Biochemist: What surface of the target, the bacterial selenium metabolism protein YedF, does this nanobody cover?

Target sequence: MNNVVDARGLSCPLPVLKAKEAIEKGDEKIEVLVDNNTALENVTRLAKSKGFAVVHQKSVEGDWQIFISREKS

Starting binder: DVQLVESGGGLVQAGGSLRLSCAASGFTFSDYNMYWGRQAPGKGREWVSGISARGSLAYYADSVKGRFTISRDNAKNTLYLQMNNLKPEDTALYYCAREKSPGSPDYYWGQGTQVTVSS

The predicted pose of the binder on its target:
Amino acid sequence: MNNVVDARGLSCPLPVLKAKEAIEKGDEKIEVLVDNNTALENVTRLAKSKGFAVVHQKSVEGDWQIFISREKS
Amino acid sequence: DVQLVESGGGLVQAGGSLRLSCAASGFTFSDYNMYWGRQAPGKGREWVSGISARGSLAYYADSVKGRFTISRDNAKNTLYLQMNNLKPEDTALYYCAREKSPGSPDYYWGQGTQVTVSS
Repeated sequence: MNNVVDARGLSCPLPVLKAKEAIEKGDEKIEVLVDNNTALENVTRLAKSKGFAVVHQKSVEGDWQIFISREKS
Repeated sequence: DVQLVESGGGLVQAGGSLRLSCAASGFTFSDYNMYWGRQAPGKGREWVSGISARGSLAYYADSVKGRFTISRDNAKNTLYLQMNNLKPEDTALYYCAREKSPGSPDYYWGQGTQVTVSS
């Protein structure tokens, strides 16, 4: 189940807190939208620290899309 | 020294297939997310696909979803892009990329391999 967390326009630590809330809700796949490099790095670090796979790409509008998925063995 | 060397490009007719490879050296390949990007003549570089370090998560640009498959072989330090049902608009220089650090907007890029799709 995909969940989209739009954290664009939010100042630290809100992007990380919103990503953490989505992770704790138990979704298998999460997409986080952020609009700055610091948020990209911090959300990525959080998700990896929880054992999730994380990839990103730049959106057509220039924001970052962060794709987070629970790792499977 | 990080090195990324792409290969497998060529001339192919529309509807055909190609498989690109990216040979990686100078770093622990299995620790890093890897990406494919492409640049068509007269256009900016665009992201094509990305894959997590362990290969468990892959994402695709909408324009290639269902036709391209990213994969990696961490034992061979090689990233792949299988391209099926190729279209003339897929014509571009294809690059592999490694993020410089987790979540970094900075990348190491290869030299690229040319894919040309004729109608």

Structural biologist: It covers the edge of a beta sheet and the neighboring helix. The target's strands offer exposed backbone at V54 and H56, and a hydrophobic patch around V55 and F67. Its helix carries E41, R45 and K48, and a nearby loop carries E71. Numbering runs sequentially along each chain, without an antibody scheme. Every structure and binding outcome here comes from computation, not experiment.

Biochemist: With the starting binder as the parent, what does S52→N in CDR2 do?

Structural biologist: It is predicted to weaken binding. The parent's serine just grazes target A53 and V55. Asparagine may be too large there, but this candidate has no reliable modelled placement, so contacts cannot settle the reason.

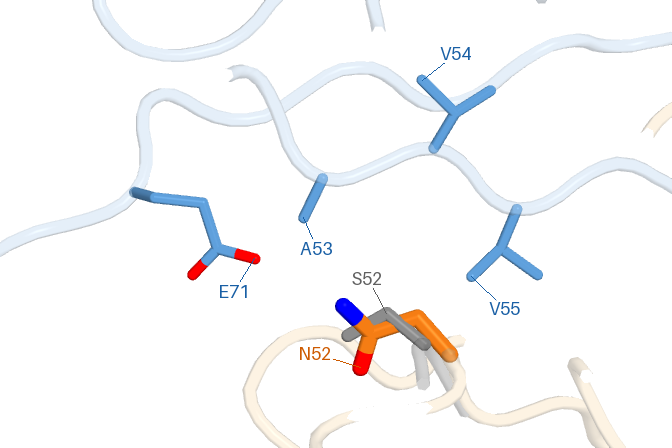
Binder S52→N near target A53, V54, V55 and E71, with the old side chain gray, the new one orange and target residues blue. The close-ups each come from a single predicted structure, whose polar contacts are dashed; only those that persist from model to model count as bonds in the text.

Biochemist: What about N33→T in CDR1?

Structural biologist: The modelled interaction gets much stronger, and this candidate becomes the parent. Threonine keeps asparagine's hydrogen bond to the backbone of target V54 and adds packing against target V55, which binder Y35 now also contacts. Its hydroxyl and methyl groups seem to suit a strand edge where polar backbone lies beside a hydrophobic side chain.

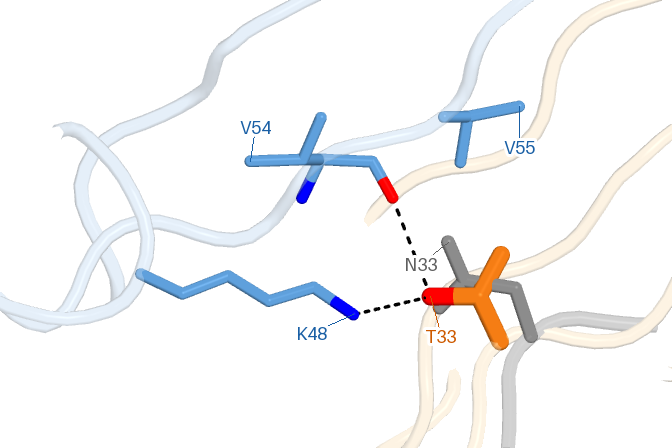
Binder N33→T beside target K48, V54 and V55.

Biochemist: How does Y59→M in CDR2 fare?

Structural biologist: It is predicted to strengthen binding and is carried forward. Tyrosine lies against target Q57 and F67, whereas methionine contacts target V55 and F67. In the binder's framework, W47 loses contact with target K58 but gains a hydrogen bond to the backbone of target H56. The flexible side chain probably fits the hydrophobic patch better than a rigid ring.

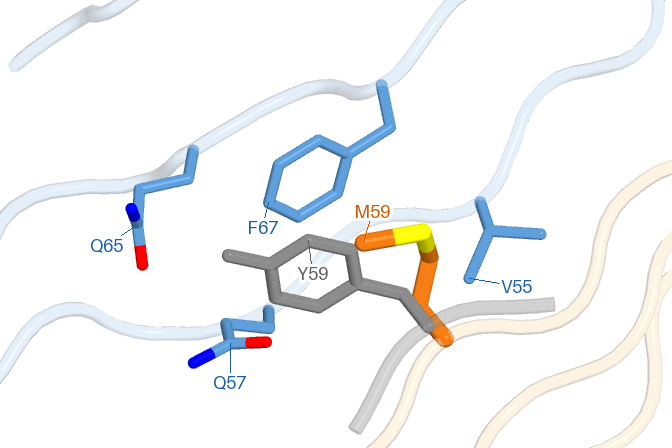
Binder Y59→M with target V55, Q57, Q65 and F67.

Biochemist: And T33→L?

Structural biologist: Predicted binding is much weaker, so threonine stays. In this parent it hydrogen-bonds to target K48 and the V54 backbone, and rests against target V55. Leucine touches target K48 and V54, but its side chain cannot form hydrogen bonds, a likely reason for the loss. Binder Y35 also loses its packing against target V55.

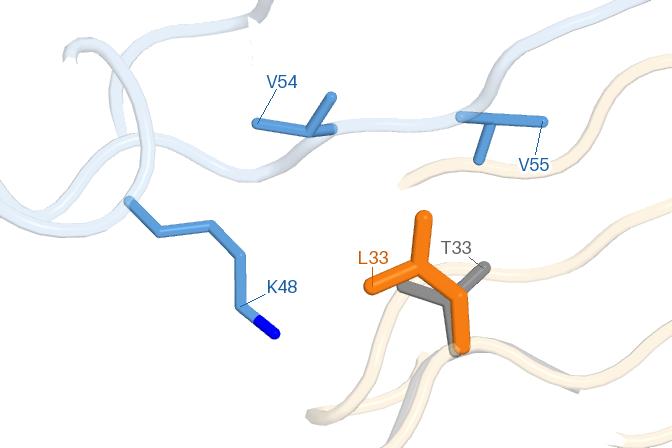
Binder T33→L beside target K48, V54 and V55.

Biochemist: What happens with T33→F + S52→T?

Structural biologist: The modelled interaction gets much weaker. The parent has T33's hydrogen bonds and S52 against target A53, but the candidate cannot be placed reliably enough for comparison. A bulky ring at the strand edge is a plausible problem, though neither edit can be blamed separately.

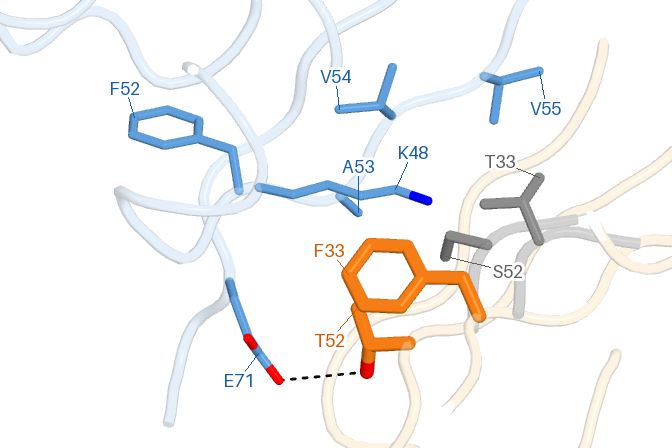
Binder T33→F + S52→T near target K48, A53, V54 and V55.

Biochemist: What about A53→E + P102→T, in CDR2 and CDR3?

Structural biologist: Together they are predicted to strengthen binding, and both enter the parent. Binder A53 has no consistent contact, while glutamate forms a salt bridge with target K48. Binder P102 only skims the helix, while threonine settles against target R45. Binder T33 loses its packing with target V55. Both new contacts plausibly help engage the helix's basic residues, but this pair alone cannot divide the credit.

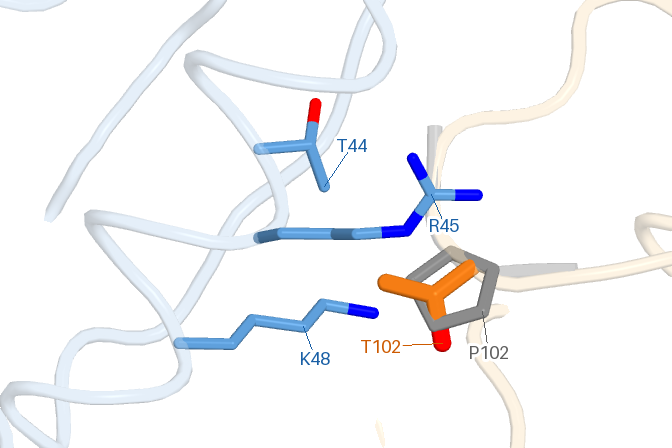
Binder P102→T with target T44, R45 and K48.

Biochemist: How does G50→P in CDR2 compare?

Structural biologist: The modelled interaction gets weaker. Proline makes fuller contact with target V55 than glycine does, but binder Y35 loses its own contact there, and binder Y35 and W47 both lose their hydrogen bonds to the target H56 backbone. Proline's ring may disturb how these neighbors meet the strand.

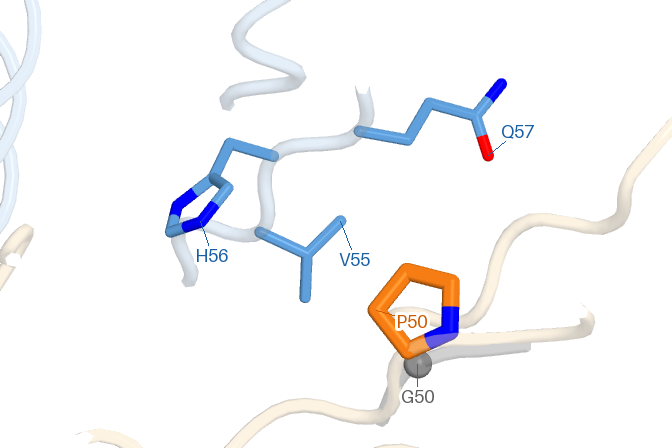
Binder G50→P near target V55, H56 and Q57.

Biochemist: And E53→D + Y107→W?

Structural biologist: This pair is predicted to weaken binding. The shorter aspartate gives up the salt bridge to target K48 and sits near the like charge of target E71. In CDR3, tryptophan replaces tyrosine's hydrogen bond to target H56 with packing. Either change could be costly, even though binder T33 regains contact with target V55.

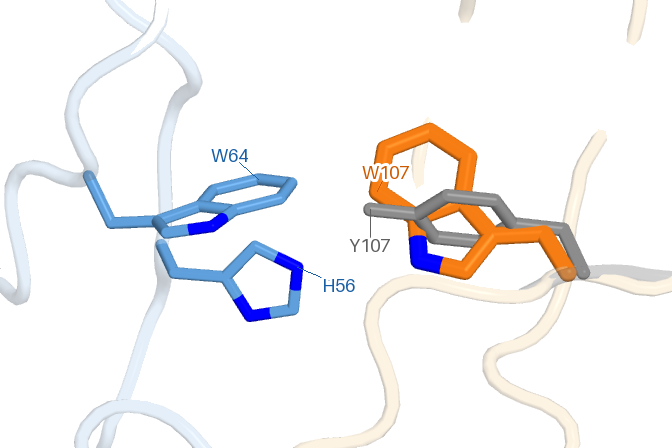
Binder Y107→W beside target H56 and W64.

Biochemist: What does L57→F do in CDR2?

Structural biologist: Binding is expected to weaken. Leucine spreads over target A53, V54, V55, F67 and S69, and phenylalanine keeps all but V54. Binder W47 picks up target K58 and W64 but loses its backbone hydrogen bond at target H56. The ring may shift how the binder sits on the sheet.

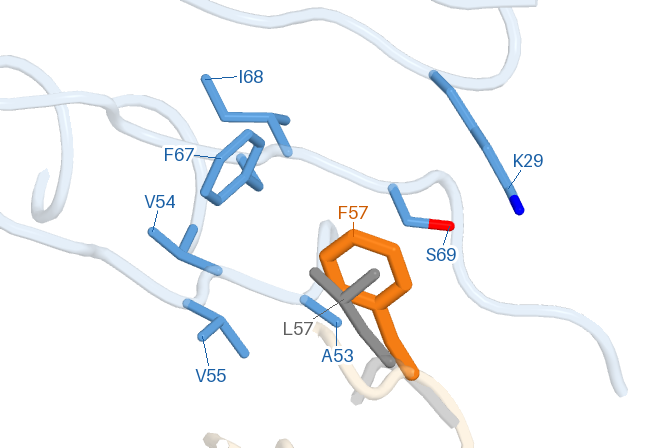
Binder L57→F with target A53, V54, V55, F67 and S69.

Biochemist: What about its neighbor, with S56→R?

Structural biologist: The modelled interaction gets weaker. Serine hydrogen-bonds to target E71, whereas arginine merely lies against it, with no salt bridge. Opposite charges need suitable geometry, and the short hydroxyl side chain seems better placed here.

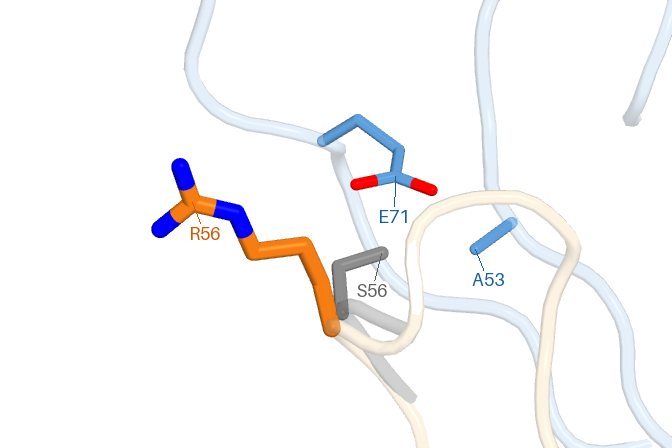
Binder S56→R near target A53 and E71.

Biochemist: How does L57→F + P105→T turn out?

Structural biologist: It is predicted to weaken binding. Phenylalanine again loses target V54. In CDR3, proline nestles among target N37, L40, E41 and W64; threonine adds a hydrogen bond to that asparagine but loses the glutamate contact. Since L57→F is unfavorable alone, the effect of P105→T remains unclear.

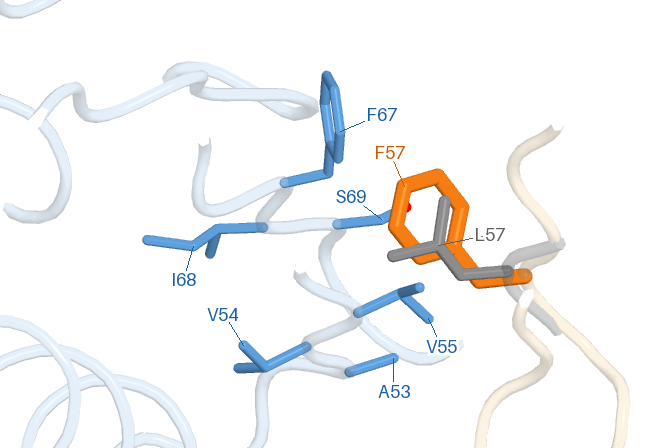
Binder L57→F among target A53, V54, V55, F67, I68 and S69.

Biochemist: And T33→M + S56→Y?

Structural biologist: The modelled interaction gets much weaker. Methionine touches target K48 and V54 without threonine's hydrogen bond to the lysine, and tyrosine touches target E71 without serine's hydrogen bond. Both trade a polar bond for bulk, echoing T33→L and S56→R, so both may contribute.

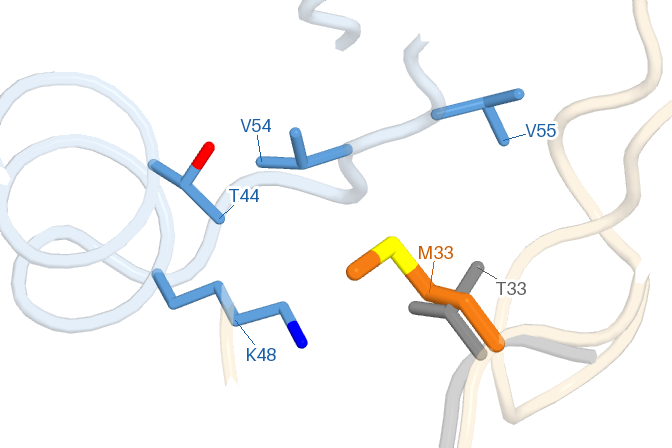
Binder T33→M with target T44, K48, V54 and V55.

Biochemist: What does Y107→G do?

Structural biologist: It weakens predicted binding. Tyrosine's hydrogen bond to target H56 disappears, and glycine makes no lasting contact in its place. Binder W47 also loses its bond to that histidine's backbone, suggesting that the tyrosine helps steady this region.

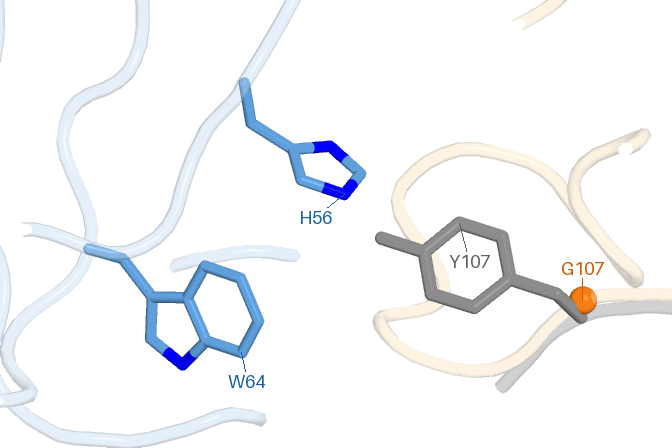
Binder Y107→G near target H56 and W64.

Biochemist: What happens if M59→Y restores the starting residue?

Structural biologist: The modelled interaction gets weaker. Tyrosine keeps target F67 but loses V55, and binder W47 loses its hydrogen bond to target H56. New contacts from binder T33 to target V55 and binder L57 to target I68 apparently do not compensate. This agrees with the earlier preference for methionine.

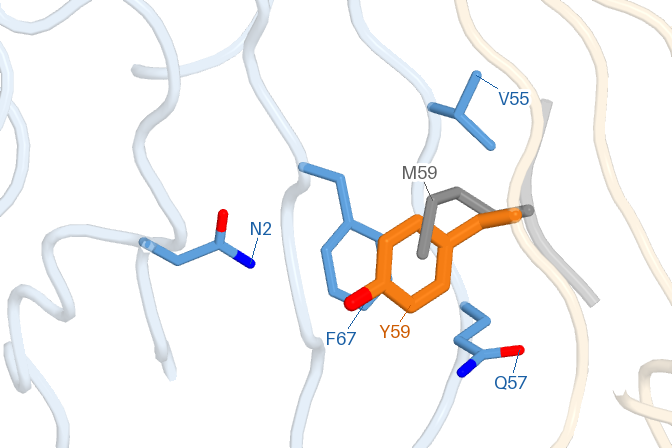
Binder M59→Y beside target V55, Q57 and F67.

Biochemist: And M59→Y + T102→P?

Structural biologist: That is also predicted to weaken binding. Tyrosine exchanges target V55 for Q57, and proline only brushes target R45, where threonine packs. Among other shifts, binder W47 loses its bond to target H56 and binder P105 loses target L40. Because M59→Y is unfavorable alone, this does not establish threonine's value.

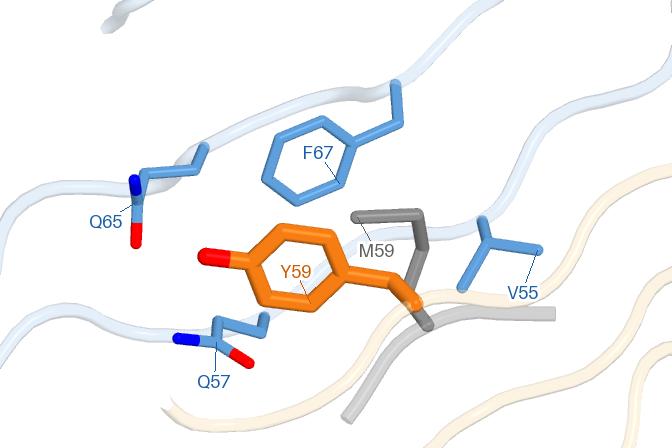
Binder M59→Y with target V55, Q57, Q65 and F67.

Biochemist: How about S52→A?

Structural biologist: Predicted binding is essentially unchanged, and the parent keeps serine. Serine lightly touches target A53, V54 and V55, while alanine rests against target A53. The hydroxyl appears dispensable; given the asparagine result, small size may matter more.

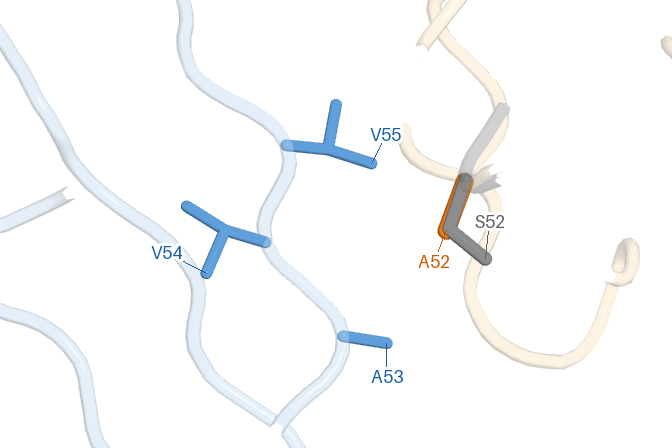
Binder S52→A near target A53, V54 and V55.

Biochemist: What does S101→D + G103→R do in CDR3?

Structural biologist: The modelled interaction gets weaker. Neither serine nor aspartate holds a target contact, and arginine loses glycine's faint contacts with target L40, E41, T44 and H56. Binder K100 gains a salt bridge to target E41, but binder W47 trades target H56 and Q57 for W64, and binder P105 loses target N37. The cost may come indirectly from this rearrangement.

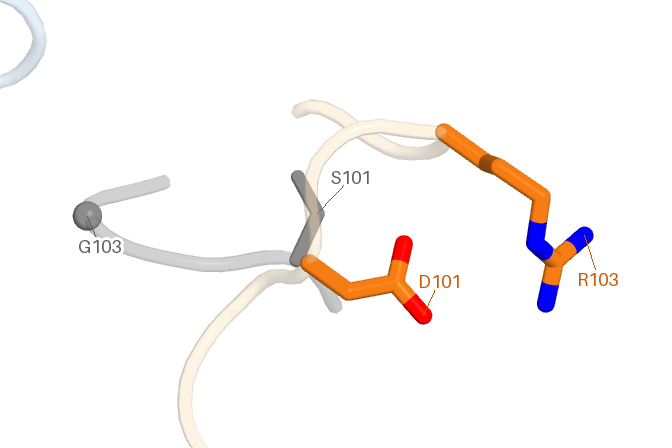
Binder S101→D + G103→R, with the old binder overlaid on the new pose and no target residue near enough to draw.

Biochemist: What about M59→F?

Structural biologist: It is predicted to weaken binding. Phenylalanine contacts target Q57 and F67 instead of V55 and F67. Binder L57 gains target I68, but binder W47 again loses its bond to target H56. The resemblance to tyrosine suggests that the difficulty lies in the ring itself.

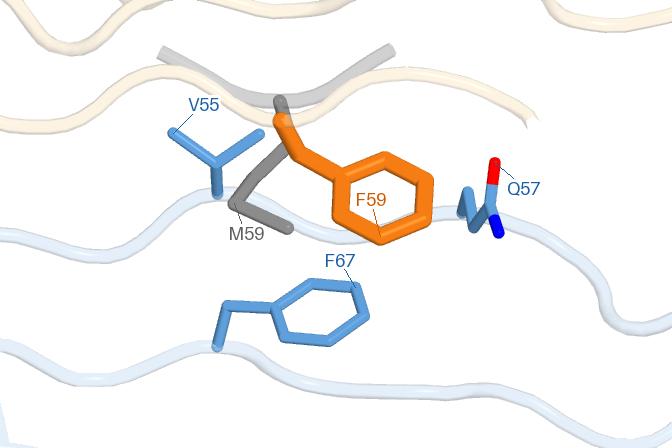
Binder M59→F beside target V55, Q57 and F67.

Biochemist: And G103→I?

Structural biologist: The modelled interaction gets weaker. Isoleucine presses against target T44 and R45, on the helix that glycine only skims. Target K48 gains a hydrogen bond to the backbone of binder T102 but loses the one to binder T33. That exchange may outweigh the added packing.

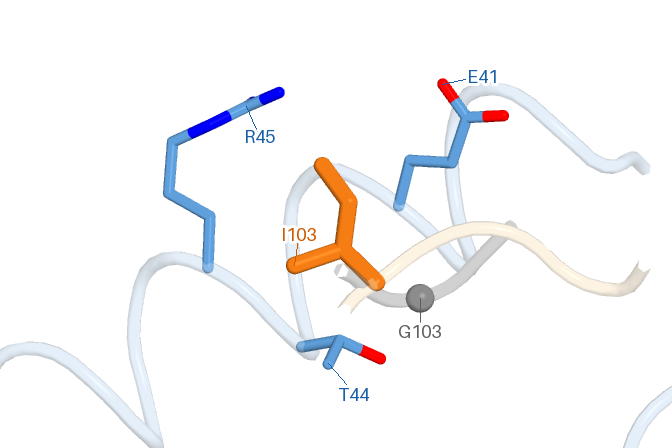
Binder G103→I near target E41, T44 and R45.

Biochemist: Which design comes out best overall?

Structural biologist: The parent carrying N33→T + A53→E + Y59→M + P102→T. Its predicted binding is much stronger than the starting binder's, with moderate confidence in the modelled interface.

Final binder: DVQLVESGGGLVQAGGSLRLSCAASGFTFSDYTMYWGRQAPGKGREWVSGISERGSLAMYADSVKGRFTISRDNAKNTLYLQMNNLKPEDTALYYCAREKSTGSPDYYWGQGTQVTVSS

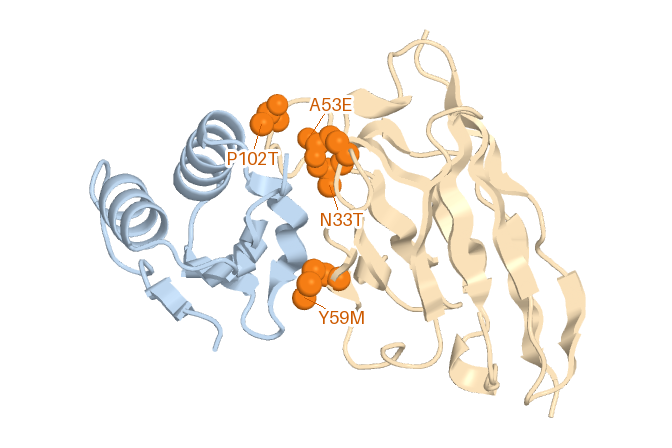
The final complex, with the target pale blue, the binder pale orange and side chains that differ from the start as orange spheres.

Biochemist: So what does this target want from a binder?

Structural biologist: The predictions favor hydrogen bonds along the strand edge, with well-fitted hydrophobic side chains beside them. Binder Y35, W47 and Y107 hydrogen-bond to target H56 or its backbone, and many candidates with weaker predicted binding lose the W47 bond. Nonaromatic binder L57 and M59 cover target V55 and F67.

Small polar side chains are favored at binder 33 and 56, with threonine reaching target K48 and serine reaching target E71. At the helix, binder E53 and T102 are favored as a pair, meeting target K48 and R45, while binder P105 contacts both the helix and target W64.

The predictions argue against aromatic rings at binder 57 and 59, large hydrophobic residues at 33, arginine at 56, proline at 50 and removing the side chain at 107. They also favor keeping binder 52 and 103 small. On this surface, extra packing seldom appears to repay a lost hydrogen bond.